Redesigning a minibinder against a bacterial thioesterase

The target was a bacterial thioesterase with this sequence: MKKEQFSRFYEMETRWYDEDMLGHINHGTAVAYFEDARIRHASEIGLSPFESDKFPFIVASMTFNFLKQIKHPKNLIVGLKISRIGSKSFDYEYGLFMENDDECAISCIMTMVCFDFEEQKSVQVFNEIKKEFKGEMK

The starting minibinder had this sequence: PARFTVTLIFPEDAEVPDFPESETVEILSREGKTVVFAVKGEEAADAYMKVVMGVIGLKQVHVQRDFN

Co-folded model of the target and the binder:
């Protein structure tokens, strides 16, 4: 997995309390970095929640691969793209990279279902997501 | 209530820890370096994700929401 396969990038800084007793970034903290990237991406394409409310998505699944440890406070980069669109679902694909390292440290794929929380039912993939995915194909 | 299936995969050189069961967590299988759990409820799944993600030596974690 290389940085070139992603279309959006989000810079982040590690904080001292993000580390475990061995100076490595805790895996749960990495999940927070991916969620931060997803929120920032959604805001950029016009799907941001108001305040701190949920996006109009349900997470159907998540798969994390832990490829290398992240040590010491570092600048991190999260690469993100939409890698699949179905009728009512789509996939976010992420790569977490250390600054100046082209090898992915942690990868993630999240399958999202577009959802109407008021009617409690899945809906077709939003146009904002479709536009983002079409941009990926070019 | 929502149900989730969580799969943990450990590297070949890692010891697989013992995982306790509870009212919301059931071990579905434990074979080699793979452990599979059922977790009932979204709050239990969120709490359990924090515990699971703190386990040292994980190679892969998969979480699947059961929609049926």
């Amino acid at each position: 997995m290389k940085k070139e396969q992603f279309s959006r990038f989000y810079e982040m800084e590690t904080r001292w309390y993000d580390e475990d007793m061995l100076g490595h970034i805790n895996h749960g903290t990495a999940v927070a970095y991916f969620e931060d990237a997803r929120i920032r991406h959604a805001s950029e394409i016009g799907l941001s929640p108001f305040e701190s409310d949920k996006f109009p998505f349900i997470v159907a699944s998540m798969t994390f691969n832990f490829l290398k440890q992240i040590k010491h406070p570092k600048n991190l980069i999260v690469g993100l793209k939409i890698s699949r669109i179905g009728s009512k679902s789509f996939d976010y694909e992420y790569g977490l990279f250390m600054e100046n390292d082209d090898e992915c440290a942690i990868s993630c794929i999240m399958t999202m279902v577009c959802f109407d929380f008021e009617e409690q039912k899945s809906v077709q993939v939003f146009n904002e997501i479709k536009k983002e995915f079409k941009g990926e194909m070019k | 209530p929502a149900r989730f299936t969580v799969t943990l995969i450990f590297p070949e050189d890692a010891e697989v820890p013992d995982f306790p069961e509870s009212e919301t967590v059931e071990i579905l299988s434990r074979e080699g370096k793979t452990v599979v759990f059922a977790v009932k409820g979204e709050e239990a799944a969120d709490a359990y994700m924090k515990v699971v993600m703190g386990v040292i030596g994980l190679k892969q974690v998969h979480v699947q929401r059961d929609f049926n």

All structures and outcomes here are computed predictions, not laboratory measurements.

The first candidate changed V to N at position 63 of the binder, where the valine's backbone had hydrogen-bonded to that of target M62. It was predicted to bind more tightly and became the baseline, the design on which further changes were made. N63 kept the bond and also packed against target M62, while binder M49 reached target F64, suggesting a closer fit.

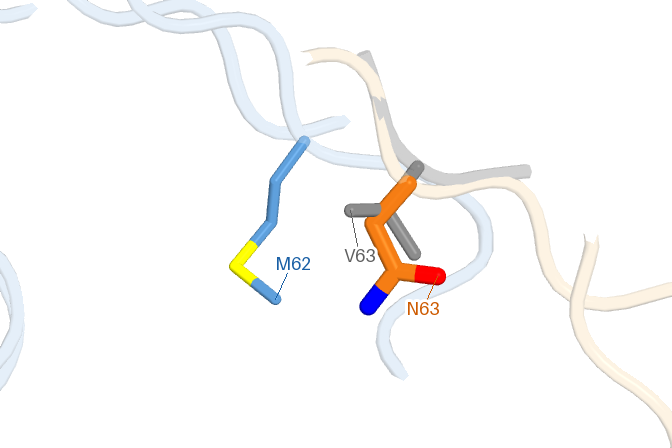
V to N at position 63 beside target M62, with the old side chain gray, the new one orange and the target blue. The close-ups each come from a single predicted structure, whose polar contacts are dashed; the text follows the consensus of the predictions, so the two can differ.

Binder Q60 lay against target T63 and hydrogen-bonded to target N65. With Q to N at position 60, the candidate was predicted to bind much more weakly. The binder sat differently, and N60 had no lasting contact. Asparagine has the same amide on a shorter stem, so reach probably mattered.

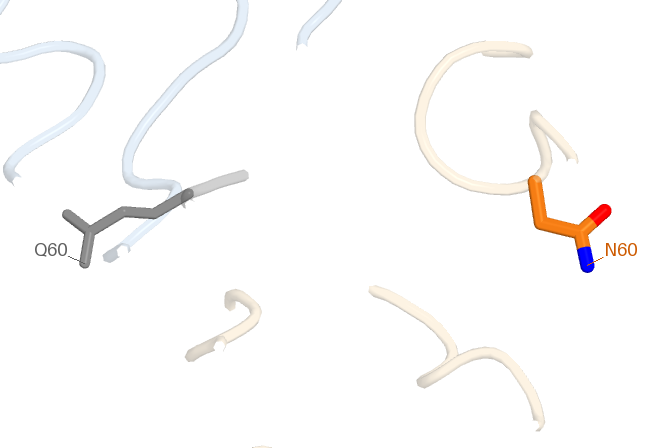
Q to N at position 60, with the old binder overlaid on the new pose.

Next came H to F at position 62, where the histidine hydrogen-bonded to target T63 and the backbone of target M62. Predicted binding was far weaker. The binder shifted and F62 found no stable partner, plausibly because a phenyl ring cannot supply those hydrogen bonds.

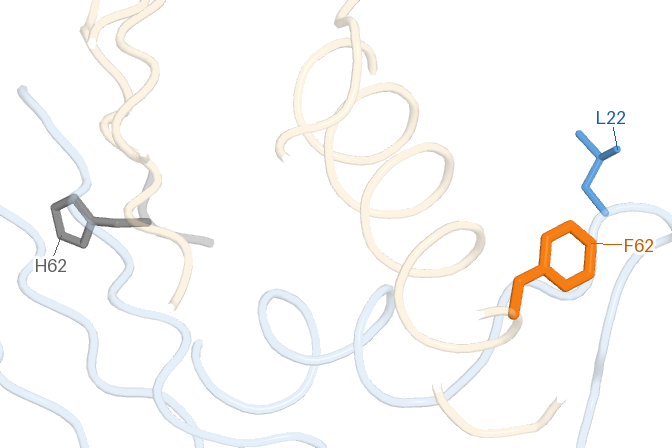
H to F at position 62 near target L22, with the old binder overlaid on the new pose.

Another candidate combined V to T at position 61 with N to I at position 63. Both old residues paired with the target's backbone, V61 also touching target F66 and N63 target M62. It was predicted to bind more weakly. The pairing survived, but both packing contacts disappeared, as did that of binder M49 with target F64. Either change could have been responsible.

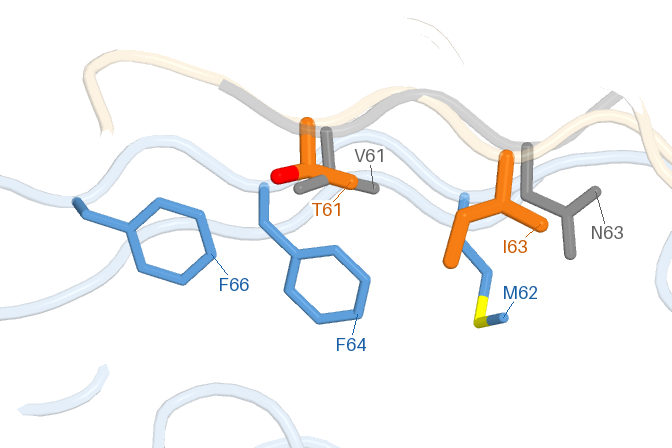
V to T at position 61 and N to I at position 63, with target M62, F64 and F66.

In a binder loop, M53 nestled among target H27, V31, F64 and F66, while G54 grazed target N26 and G28. Changing M to S at position 53 and G to Y at position 54 weakened predicted binding greatly. Neither new residue held a contact in the altered pose. Lost hydrophobic bulk, crowding by tyrosine or both may explain this.

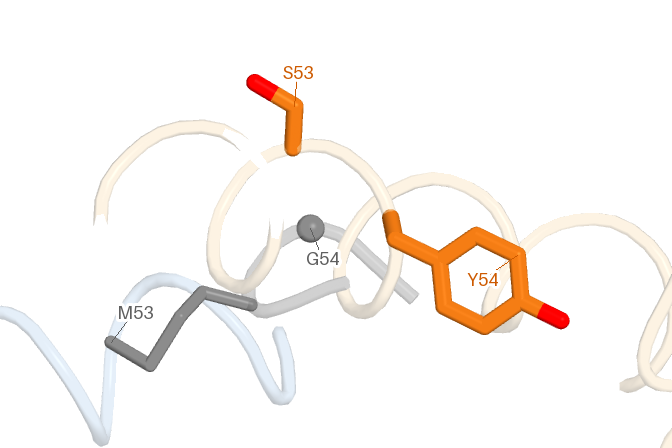
M to S at position 53 and G to Y at position 54, with the old binder overlaid on the new pose.

Q to H at position 60 again replaced the glutamine that met target T63 and N65. This candidate was predicted to bind more weakly. H60 hydrogen-bonded to target N65 and the backbone of target F64 but no longer rested on T63, and binder H62 lost its bond to target M62. The ring may have fitted this stretch less well than flexible glutamine.

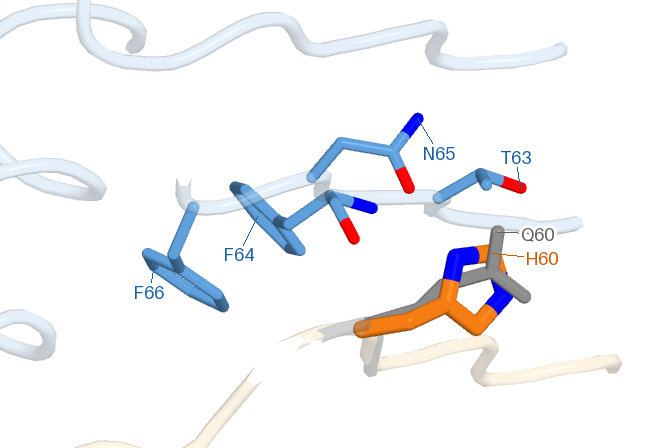
Q to H at position 60, with target T63, F64, N65 and F66.

A to P at position 2 and R to K at position 30 altered binder residues that had no regular contact with the target. Predicted binding was essentially unchanged, and the baseline stayed. Both replacements likewise remained off the interface.

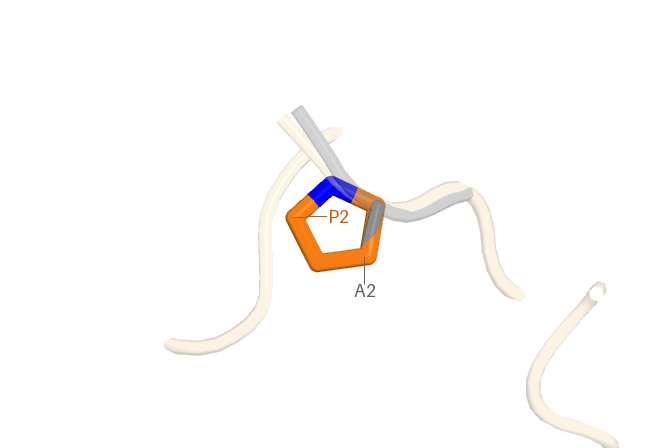
A to P at position 2 of the binder.

One candidate joined M to Y at position 53, Q to F at position 60 and H to G at position 62. M53 had touched target H27, V31, F64 and F66, Q60 target T63 and N65, and H62 target M62 and T63. It was predicted to bind far more weakly and could not be placed reliably on the target. Disturbing packing and hydrogen bonds together was the likely cause.

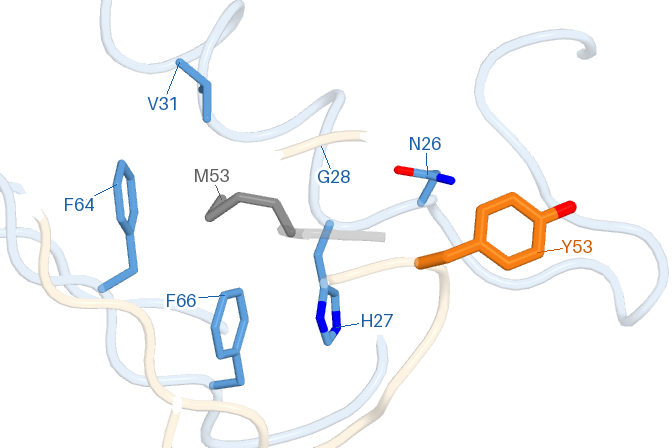
M to Y at position 53, overlaid on the earlier pose, near target H27, V31, F64 and F66.

H to N at position 62 revisited the histidine bonded to target M62 and T63. The candidate was predicted to bind about as tightly as the baseline and was not adopted. N62 reproduced both hydrogen bonds. Set beside phenylalanine, it suggested that this position needed polar groups more than a ring.

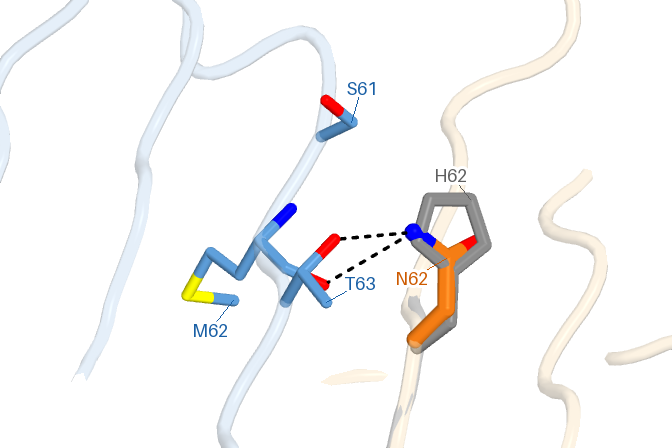
H to N at position 62, with target S61, M62 and T63.

Binder L58 leaned on target F66, and binder Q64 hydrogen-bonded to the backbone of target A60. With L to M at position 58 and Q to D at position 64, predicted binding became much weaker. In the new pose M58 touched target H27, and D64 had no firm contact. Aspartate cannot donate a hydrogen bond as glutamine does, though its effect was not isolated.

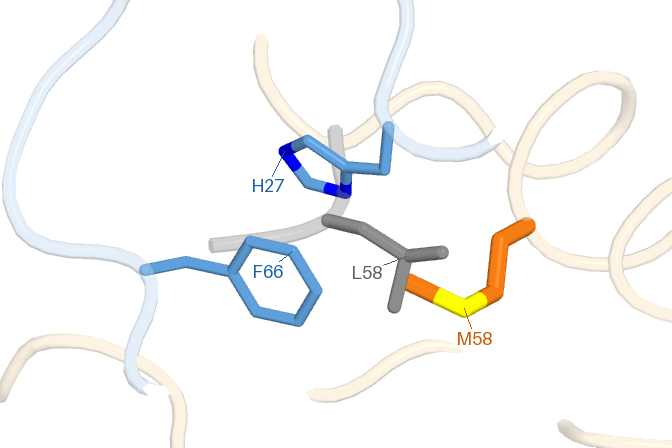
L to M at position 58 near target H27 and F66, with the old binder overlaid on the new pose.

Q to Y at position 60 was then paired with N to W at position 63, replacing the partner of target T63 and N65 and that of target M62. The pair was predicted to bind more weakly. W63 kept its backbone bond and spread over target V59, S61 and M62, while Y60 touched T63 without bonding to N65. The added packing apparently did not offset the losses, which included binder H62's bond to target M62.

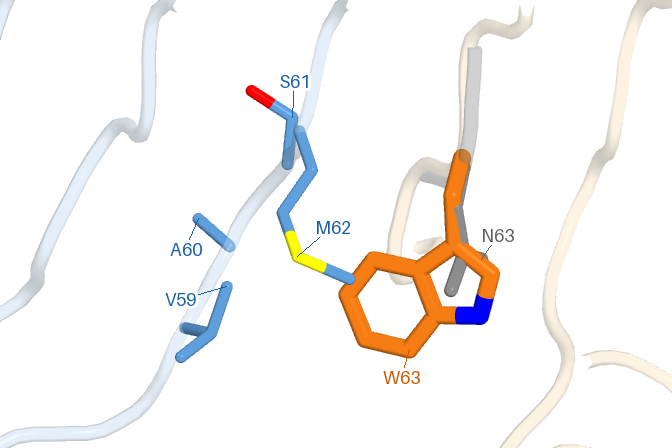
N to W at position 63, with target V59, A60, S61 and M62.

N to D at position 63 put an acid in place of the amide lying against target M62. This candidate was predicted to bind much more weakly. D63 kept the same contacts, so these did not explain the result, although binder M49, M53 and R65 lost packing with target F64, V31 and I58, respectively. A charge beside a nonpolar methionine may have been costly.

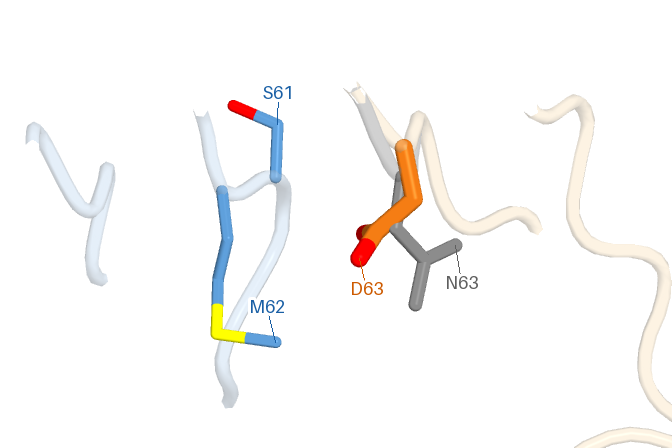
N to D at position 63, with target S61 and M62.

Binder G54 brushed target N26 and G28, and binder F67 covered target A60. Changing G to D at position 54 and F to K at position 67 made predicted binding far weaker. The binder moved, leaving neither residue steadily engaged. Either the loss of a compact glycine or that of a hydrophobic ring could have contributed.

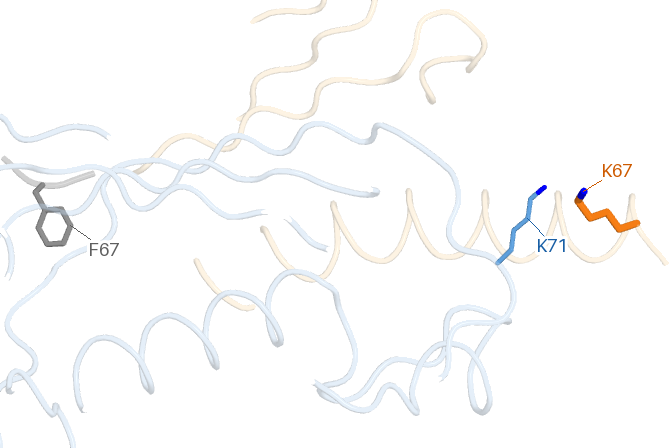
F to K at position 67 near target K71, with the old binder overlaid on the new pose.

L to R at position 58 replaced only the leucine resting on target F66. The candidate was predicted to bind much more weakly. It adopted another pose in which R58 had no lasting contact, suggesting that this aromatic patch preferred a nonpolar neighbor.

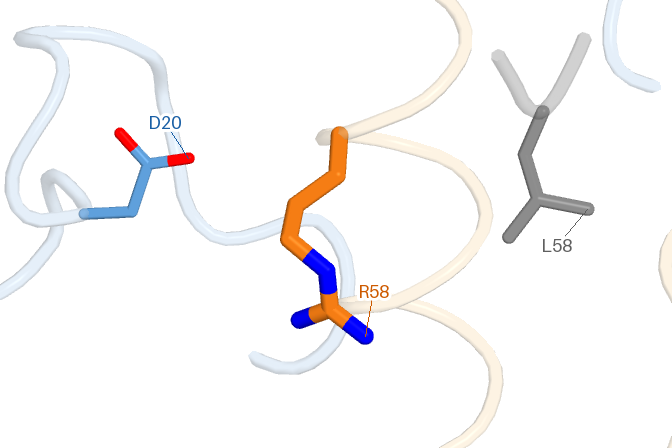
L to R at position 58 near target D20, with the old binder overlaid on the new pose.

The next candidate carried L to A at position 8, M to L at position 49 and I to R at position 56. Of the old residues, only M49, in the binder's helix, consistently touched the target, at F64. Predicted binding was tighter, and all three changes entered the baseline. L49 packed against both target M62 and F64, R56 skimmed target L22, and A8 stayed clear. Leucine's broader hydrophobic contact may have helped, but no change was tested alone.

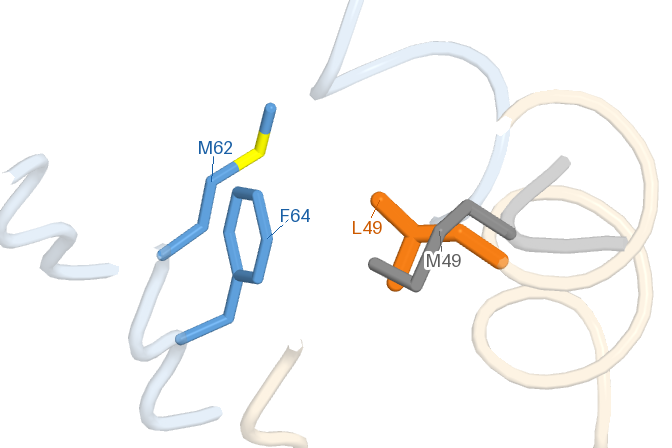
M to L at position 49, with target M62 and F64.

G to A at position 41 and L to R at position 49 replaced a glycine outside the interface and the leucine on target M62 and F64. This candidate was predicted to bind more tightly and became the baseline. A41 remained uninvolved, but R49 lay along target V31 and formed a salt bridge with target E35, roles suited to arginine's long stem and positive tip. Binder A44 gained target V59 and M62, and binder Y48 bonded to the backbone of target H27, while binder M53 let go of target H27, V31 and F64. The helix seemed to take over work from the loop, though the credit could not be divided between the changes.

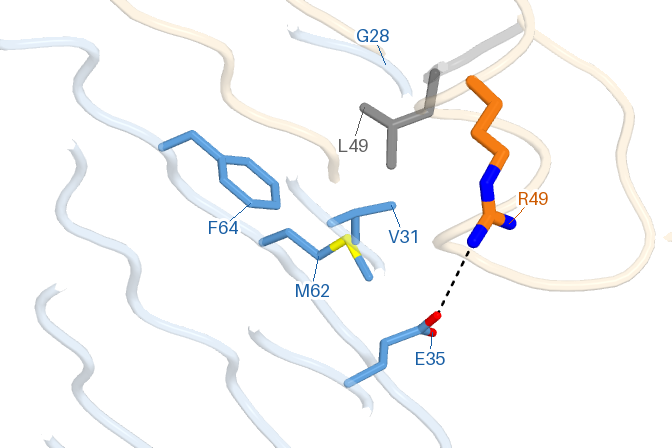
L to R at position 49, with target G28, V31, E35, M62 and F64.

R to T at position 56 shortened a loop residue that by now packed against target L22. Predicted binding stayed about the same, and the baseline kept arginine. T56 also rested on L22, so that contact probably required neither length nor charge.

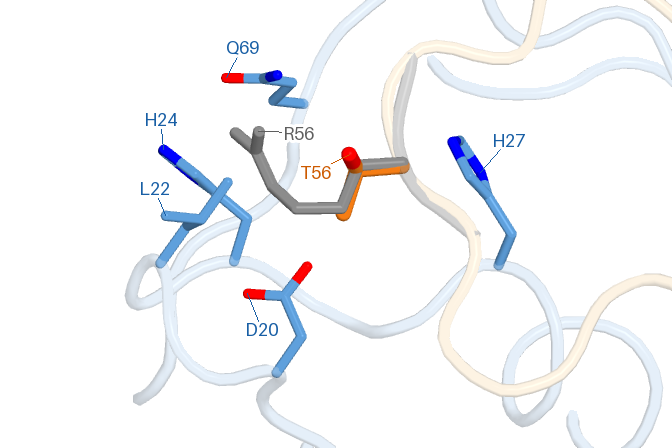
R to T at position 56, with target D20, L22, H24, H27 and Q69.

The best design carried A8, A41, R49, R56 and N63, and was predicted to bind far more tightly than the starting binder, through a confidently modelled interface. Its sequence was: PARFTVTAIFPEDAEVPDFPESETVEILSREGKTVVFAVKAEEAADAYRKVVMGVRGLKQVHNQRDFN

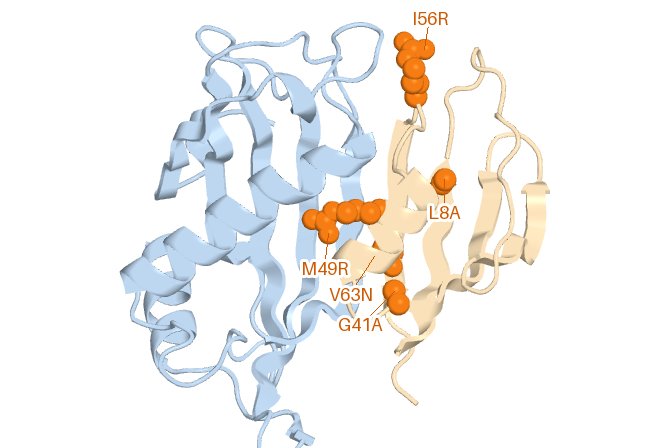
The final complex, with the target pale blue, the binder pale orange and side chains that differ from the start as orange spheres.

The predictions favored a binder strand paired with the target's, with backbone bonds from binder K59, V61, N63 and R65 to target F66, F64, M62 and A60, respectively. Along it, they preferred glutamine at position 60 to reach target T63 and N65, histidine or asparagine at 62 to hydrogen-bond, and neutral asparagine at 63. The best design also kept binder Q64 bonded to target A60, hydrophobic L58 and V61 against target F66, and F67 over target I58 and A60.

Beside the strand, the favored helix set small A44 against target V59 and M62, aromatic Y48 among target H27, G28, V31 and F64, and positive R49 by target E35. Binder position 56 accepted arginine or threonine. The predictions argued against asparagine or histidine at binder position 60, phenylalanine at 62, aspartate at 63 and arginine at 58. Replacing binder M53, G54, V61, Q64 or F67, or putting isoleucine or tryptophan at 63, was also disfavored, although these were tested only alongside other changes.